Side-chain recognition between a minibinder and a STAS/SEC14 domain-containing protein

Target, a STAS/SEC14 domain-containing protein from Flavobacteriia: MKRVDLNFGVFELHSQIIIGKMNEGIHYDVYKNNVFNNLIDTFYGTLKPFSFICIRDKNYSIDPMIHRYNSKYENFCSIAVVERNLMNKSTVQLESIFFKPGKFCKFLSVTEAILWANHQIALKRLETEKINLLN

Starting minibinder, 71 residues: MKNKPPYTPEELEQFRQEVEKMYKESGNPSFSEAGASLILRVLRVDGNEERIEQLADKLTEIYDKRLAAAQ

Backbone model:
């Protein structure tokens, strides 16, 4: 596990899961997402399957378009959002349009988000094995 | 609900114009949020996944041009 502290949030990079938390009051935009993409490139490359879990326990805004850029990574298997604060206004429905169909979901607990993410990664690994056997 | 044809270039241009109109009229703070809201309206009427993907791709193209112009 590697922890990366940035001025807009923190990322914990595990073997196949990234857990992220954004700071109160930031606007997560394409430029901040470019920093995130550099972490992906460095730690996972283009072949190692991984998923992202975003823990949203602070108020911040997000440009939903950033998910479209993230969707272009073939090895980016899923995004799970954990929202525990009922007072937060959720943009999850708007954001889910831009990622991969069925690969963007909201959860109340980190444990359920991890289980779901690991399942999506397992599906991706199985799909890759099937393609390699056919080639 | 099956076998829906892809959007034509003319229909995608109409989508672009509707996003611009929605953004200008709403005073919406974000162009991408205006576009996403319009796509959600379409999804509620037409759940065709491939057509929704075309709209998302078109919105991305417009968004990229706006970012380039702002630099």
């Amino acid at each position: 596990m590697k922890r990366v502290d940035l001025n807009f949030g923190v990322f914990e990079l595990h073997s196949q899961i990234i857990i992220g938390k954004m700071n109160e009051g930031i606007h997560y935009d394409v430029y901040k997402n470019n920093v995130f993409n550099n972490l992906i490139d460095t730690f996972y490359g283009t072949l190692k399957p991984f998923s992202f879990i975003c823990i949203r326990d602070k108020n911040y805004s997000i440009d939903p378009m950033i998910h479209r850029y993230n969707s272009k990574y073939e090895n980016f298997c899923s995004i799970a959002v954990v929202e525990r604060n009922l007072m937060n206004k959720s943009t999850v429905q708007l954001e889910s349009i831009f990622f991969k169909p069925g690969k963007f979901c909201k959860f109340l607990s980190v444990t359920e988000a991890i289980l779901w993410a690991n399942h999506q990664i397992a599906l991706k690994r199985l799909e890759t094995e099937k393609i390699n056997l056919l080639n | 609900m099956k076998n829906k044809p892809p959007y034509t270039p003319e229909e995608l241009e109409q989508f672009r114009q509707e996003v611009e109109k929605m953004y200008k009229e709403s005073g919406n703070p974000s162009f991408s949020e205006a576009g996403a809201s319009l796509i959600l309206r379409v999804l509620r009427v037409d759940g065709n996944e491939e057509r929704i993907e075309q709209l998302a791709d078109k919105l991305t193209e417009i968004y990229d041009k706006r970012l380039a112009a702002a630099q």

The site on the target combined a nonpolar surface (P64, M65, L94, I97, F98) with the acidic D63, the aromatic Y69 and the basic R68 and K72. The binder met it with its second and third helices. All structures and binding effects described here were computed, and however plausible, they remain unmeasured predictions. Each candidate was made from the parent sequence, meaning the best design up to that point, and compared with it.

1. The candidate with E33A, E49S, D64N and L67M was predicted to bind more weakly than the parent sequence. In the parent, binder D64 hydrogen-bonded to target Y69, while binder E33, E49 and L67 touched target P64, P101 and V30, respectively. The candidate could not be placed reliably, so the cause remained open.

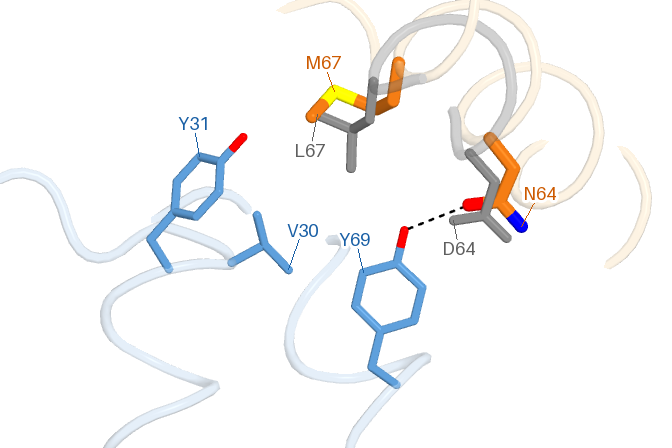
L67M and D64N near target V30, Y31 and Y69, with old side chains in gray, new ones in orange and target residues in blue. These views use one predicted model apiece and draw its polar contacts as dashes; the description keeps to bonds found in a majority of the models.

2. With S32Y, E49Q, E53W and L67W introduced, the parent sequence was expected to remain much the better binder. Binder S32 had hydrogen-bonded to target D63, and binder E53 had formed a salt bridge with target R68. Bulky rings may have disrupted these polar pairings, although no dependable structure emerged to show it.

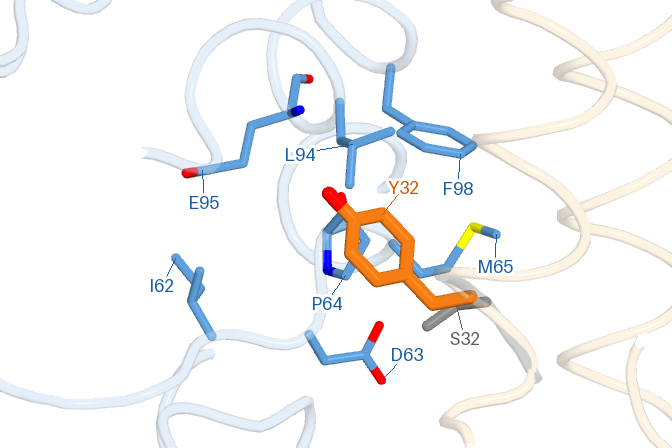
S32Y, overlaid on the parent's pose, near target D63, P64 and M65.

3. The binder with S37V and A56I was a far stronger predicted hit than the parent sequence. Binder A56 had only grazed target R68, I97 and F98, whereas the larger isoleucine rested against R68. Binder position 37 stayed at the fringe of target L94. Elsewhere, binder L67 gained target Y31, while binder E53 lost its backbone hydrogen bond with target R68. Added nonpolar bulk may have helped, but neither mutation was tested alone. Both were carried forward.

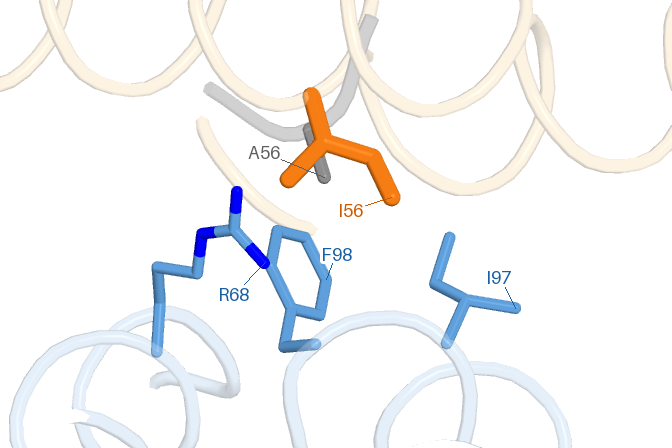
A56I beside target R68, I97 and F98.

4. Against the parent sequence, the candidate with P29L, R44K, I56A and T60M was modelled as the stronger binder. Binder T60 had touched only target M65, but the long, flexible methionine also reached R68, Y69 and K72. The restored binder A56 still met target R68, and binder E53 regained its backbone hydrogen bond. Binder positions 29 and 44 made no lasting contact before or after. Methionine's reach was thus a likely, though unisolated, explanation. This candidate became the parent sequence.

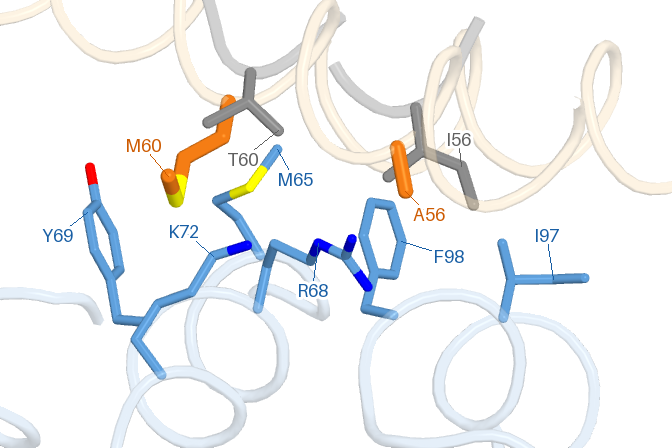
T60M and I56A with target M65, R68, Y69 and K72.

5. Making S32D and Y63H was predicted to leave the parent sequence far ahead. Binder S32 and Y63 had each hydrogen-bonded to target D63. Those bonds disappeared, the new aspartate brought a negative charge close to that acid, and histidine fell short of target V30. Repulsion probably compounded the lost bonding.

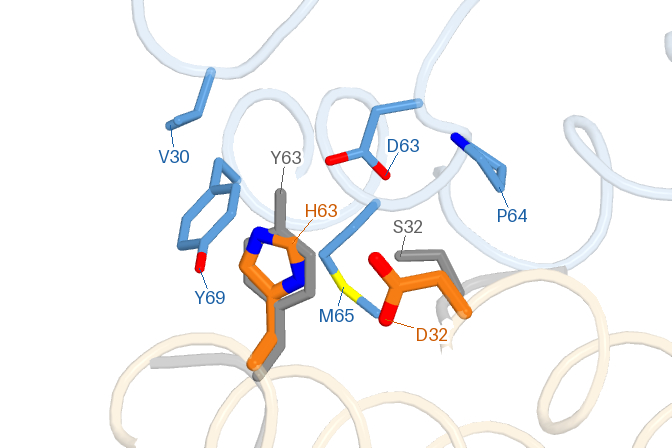
Y63H and S32D around target V30, D63, M65 and Y69.

6. The binder carrying V37Y and D57W was computed to be a much weaker hit than the parent sequence. Binder D57 had formed salt bridges with target R68 and K72, which a neutral tryptophan could not supply. The binding geometry was uncertain, and the tyrosine may also have contributed.

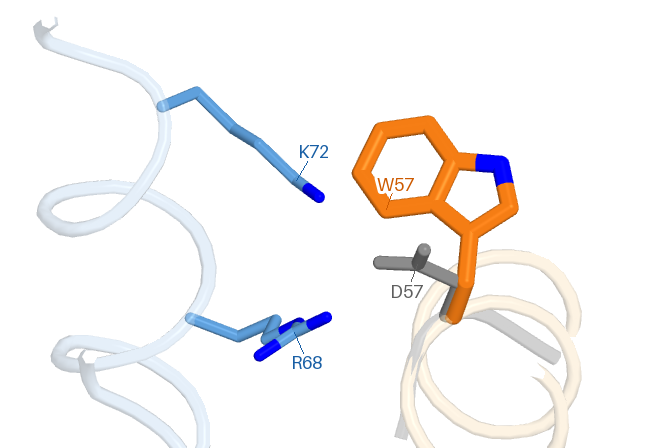
D57W, overlaid on the parent's pose, beside target R68 and K72.

7. Compared with the parent sequence, the candidate with E13Q, K24E, A56L and M60E was predicted to bind about equally well. Binder E60 retained packing against target M65, R68 and Y69 and formed salt bridges with R68 and K72, while binder L56 added target F98. Losing contact with target P101 and the backbone hydrogen bond of binder E53 may have offset these gains. The first-helix mutations made no persistent contact, and the parent was retained.

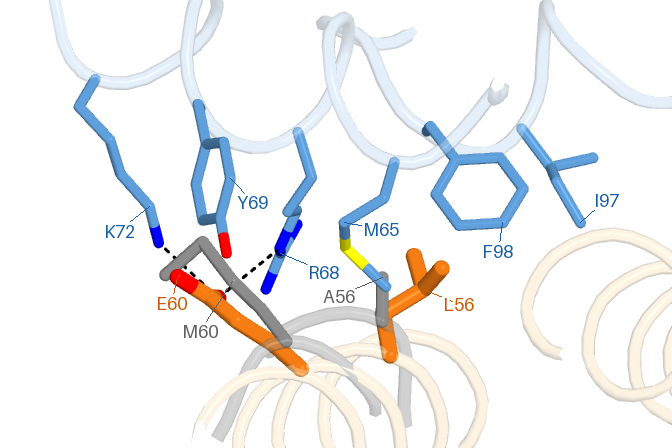
M60E and A56L with target M65, R68, Y69, K72 and F98.

8. After L40H and Y63L, the parent sequence was expected to be the better binder by a wide margin. Leucine at binder position 63 kept only target M65, giving up V30, Y69 and the hydrogen bond to D63. Histidine at binder position 40 lost target Q93 and set a polar ring against L94 and I97. Either change could have been costly.

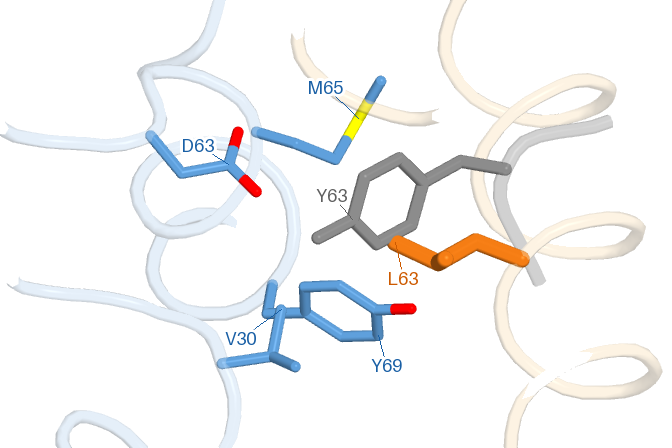
Y63L among target V30, D63, M65 and Y69.

9. The binder with D57Q and D64I was a far weaker predicted hit than the parent sequence. Glutamine removed the charge that had paired with target R68 and K72, and the isoleucine side chain could not hydrogen-bond to target Y69. These losses offered a chemical explanation, but no trustworthy model of the complex supported it.

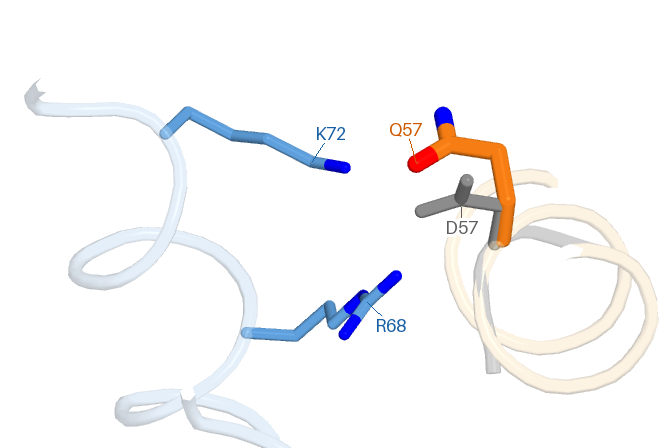
D57Q, overlaid on the parent's pose, near target R68 and K72.

10. Relative to the parent sequence, the candidate with E53G, D57N, L59F and D64G was modelled as much the weaker binder. Binder G53 and N57 offered only hydrogen bonds where salt bridges had held target R68 and K72, and binder G64 scarcely reached target Y69. Binder F59 kept leucine's partners, target M65 and F98. Lost charge pairing probably mattered, and the glycines may have loosened the helix.

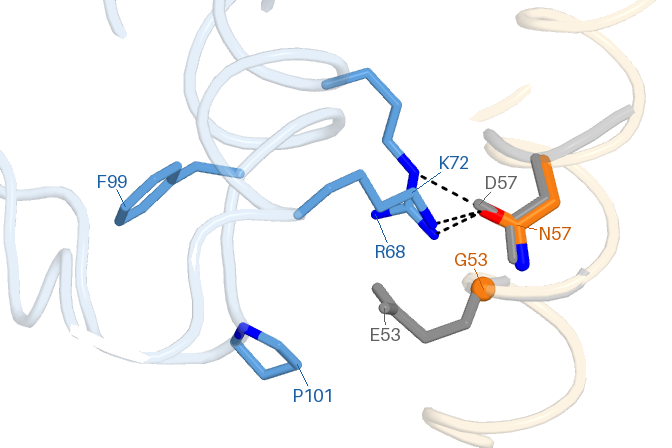
E53G and D57N with target R68, K72 and P101.

11. Introducing L40Y, E53L, L59V and L67F was predicted to leave the parent sequence far superior. Binder Y40 lost target Q93 and I97, binder L53 lacked the salt bridge to target R68, and the shorter binder V59 no longer reached target F98. Binder position 67 remained marginal. Both nonpolar fit and charge pairing appeared to suffer.

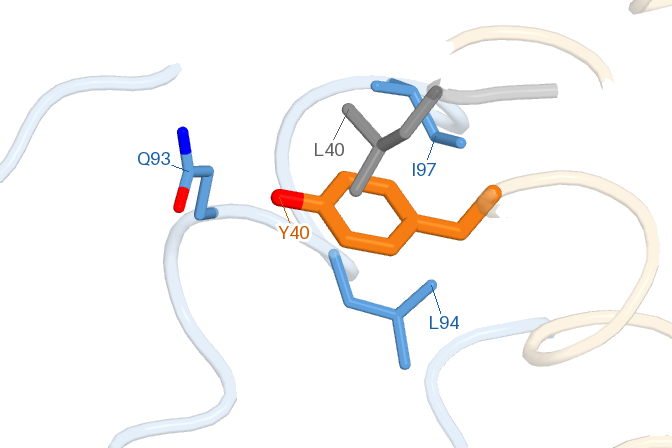
L40Y beside target Q93, L94 and I97.

12. The binder bearing A36R and Y63I was computed to be a much weaker hit than the parent sequence. Binder A36 had sat against target L94 and F98, an unpromising place for a long, charged side chain, and isoleucine lacked the hydroxyl that had bonded to target D63. The new contacts could not be assigned with confidence.

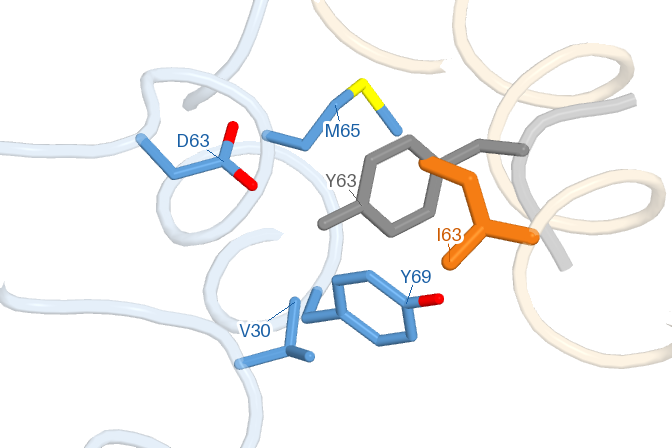
Y63I with target V30, D63, M65 and Y69.

13. Beside the parent sequence, the candidate with E33Q and E49N was predicted to be a comparable binder. Binder Q33 still lay against target P64 and L94, and binder N49 against target P101. Neither glutamate had formed a salt bridge with the target, which may explain why neutral amides sufficed. The mutations were not kept.

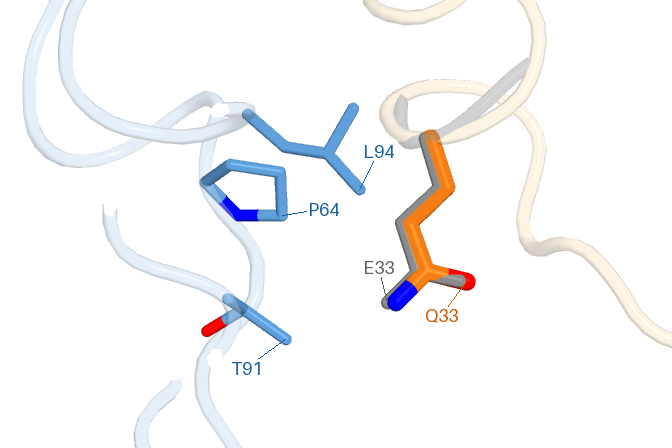
E33Q near target P64, T91 and L94.

14. With A36S, E49Q, A56L and M60D in place, the parent sequence was expected to bind far better than the candidate. Binder D60 paired with target R68 and K72 but lost M65 and Y69, which the longer glutamate of candidate 7 had kept. Binder S36 exchanged target L94 for P64, binder Q49 left target P101, and the whole binder shifted. Since candidate 7 had also carried A56L, suspicion fell mainly on the short aspartate and the polar serine.

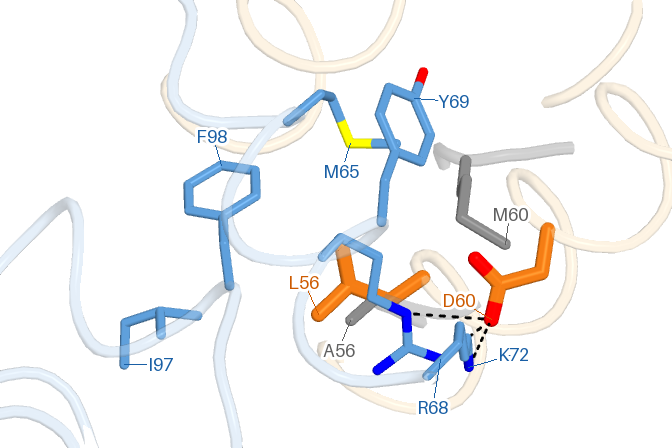
M60D and A56L with target M65, R68, Y69, K72 and F98.

15. The binder with E33D, L40V, E53W and D57P was a far weaker modelled hit than the parent sequence. The acids that had paired with target R68 and K72 were gone, valine shortened the side chain facing target L94 and I97, and proline probably distorted the binder's third helix. No reliable arrangement was found to separate these effects.

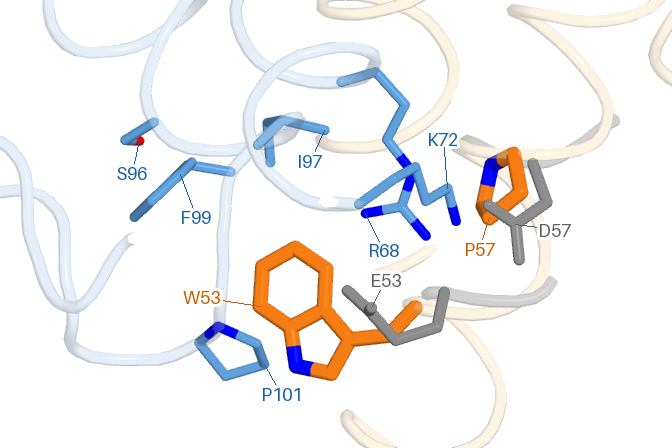
E53W and D57P, overlaid on the parent's pose, near target R68, K72 and P101.

16. Against the parent sequence, the candidate with V37Y and D64Y was predicted to bind much more weakly. Binder Y37 settled against target L94, while binder L40 lost that contact. Binder Y64 only brushed target Y69, without aspartate's hydrogen bond. The lost bond or crowding around target L94 could have been responsible.

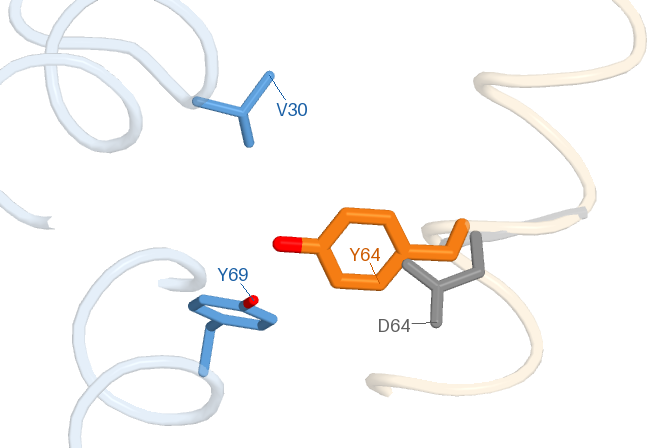
D64Y beside target V30 and Y69.

17. Making A36L and L59F was expected to leave the parent sequence much the better binder. Binder L36 added target P64 and I97 to alanine's contacts, and binder F59 kept target M65 and F98. However, binder E33, I39 and L40 lost target P64, I97 and Q93, respectively. The extra bulk may have displaced neighbouring side chains, despite new contacts elsewhere.

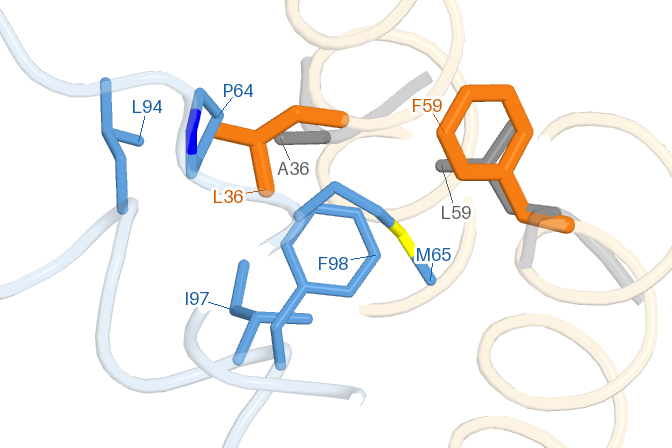
A36L and L59F among target P64, M65, L94, I97 and F98.

18. The binder with S32A, E53Q, A56G and L59F was a weaker predicted hit than the parent sequence. Binder A32 lost the hydrogen bond to target D63. At target R68, binder Q53 replaced the salt bridge with a hydrogen bond, and binder G56 made little contact. Binder F59 kept the same partners as leucine. Weakened polar pairing plausibly contributed.

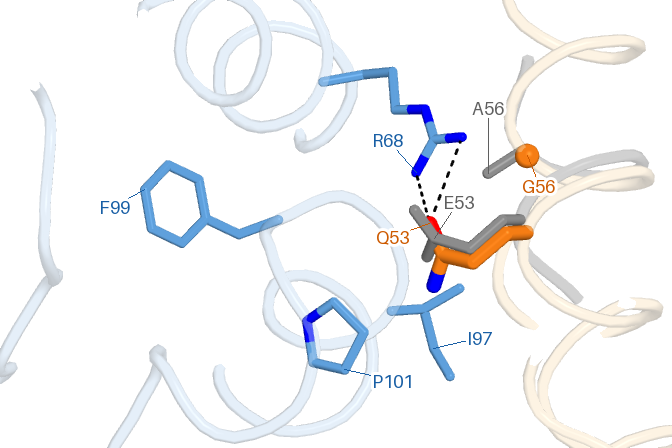
E53Q and A56G with target R68, I97 and P101.

The best design overall was candidate 4, which differed from the start by P29L, S37V, R44K and T60M and was predicted to bind far better, with a confidently modelled interface.

Its sequence: MKNKPPYTPEELEQFRQEVEKMYKESGNLSFSEAGAVLILRVLKVDGNEERIEQLADKLMEIYDKRLAAAQ

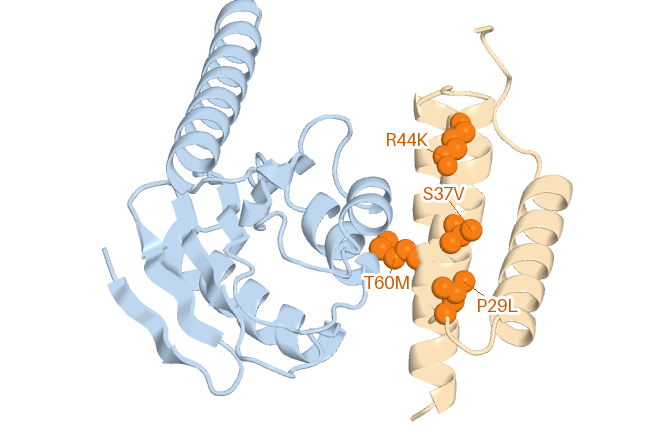
The final complex, with the target in pale blue, the binder in pale orange and side chains that differ from the start as orange spheres.

Because mutations always came in groups, preferences at single positions remained inferences. Against the target's nonpolar surface, the predictions favored a small binder A36 and aliphatic I39, L40 and L59, with V37 at the edge. At binder position 60 they favored a long side chain, such as methionine, able to span target M65, R68 and Y69. The preferred polar partners were hydroxyls at binder S32 and Y63 for target D63, acids at binder E53 and D57 for the target's R68 and K72 patch, and binder D64 for target Y69.

Binder positions 33 and 49 tolerated amides, and position 56 accommodated alanine or a larger aliphatic residue. The predictions disfavored candidates that placed a negative charge beside target D63, removed the binder's salt bridges or its Y63, brought bulky or polar groups to binder positions 36, 37 and 40, or put glycine or proline into the third helix.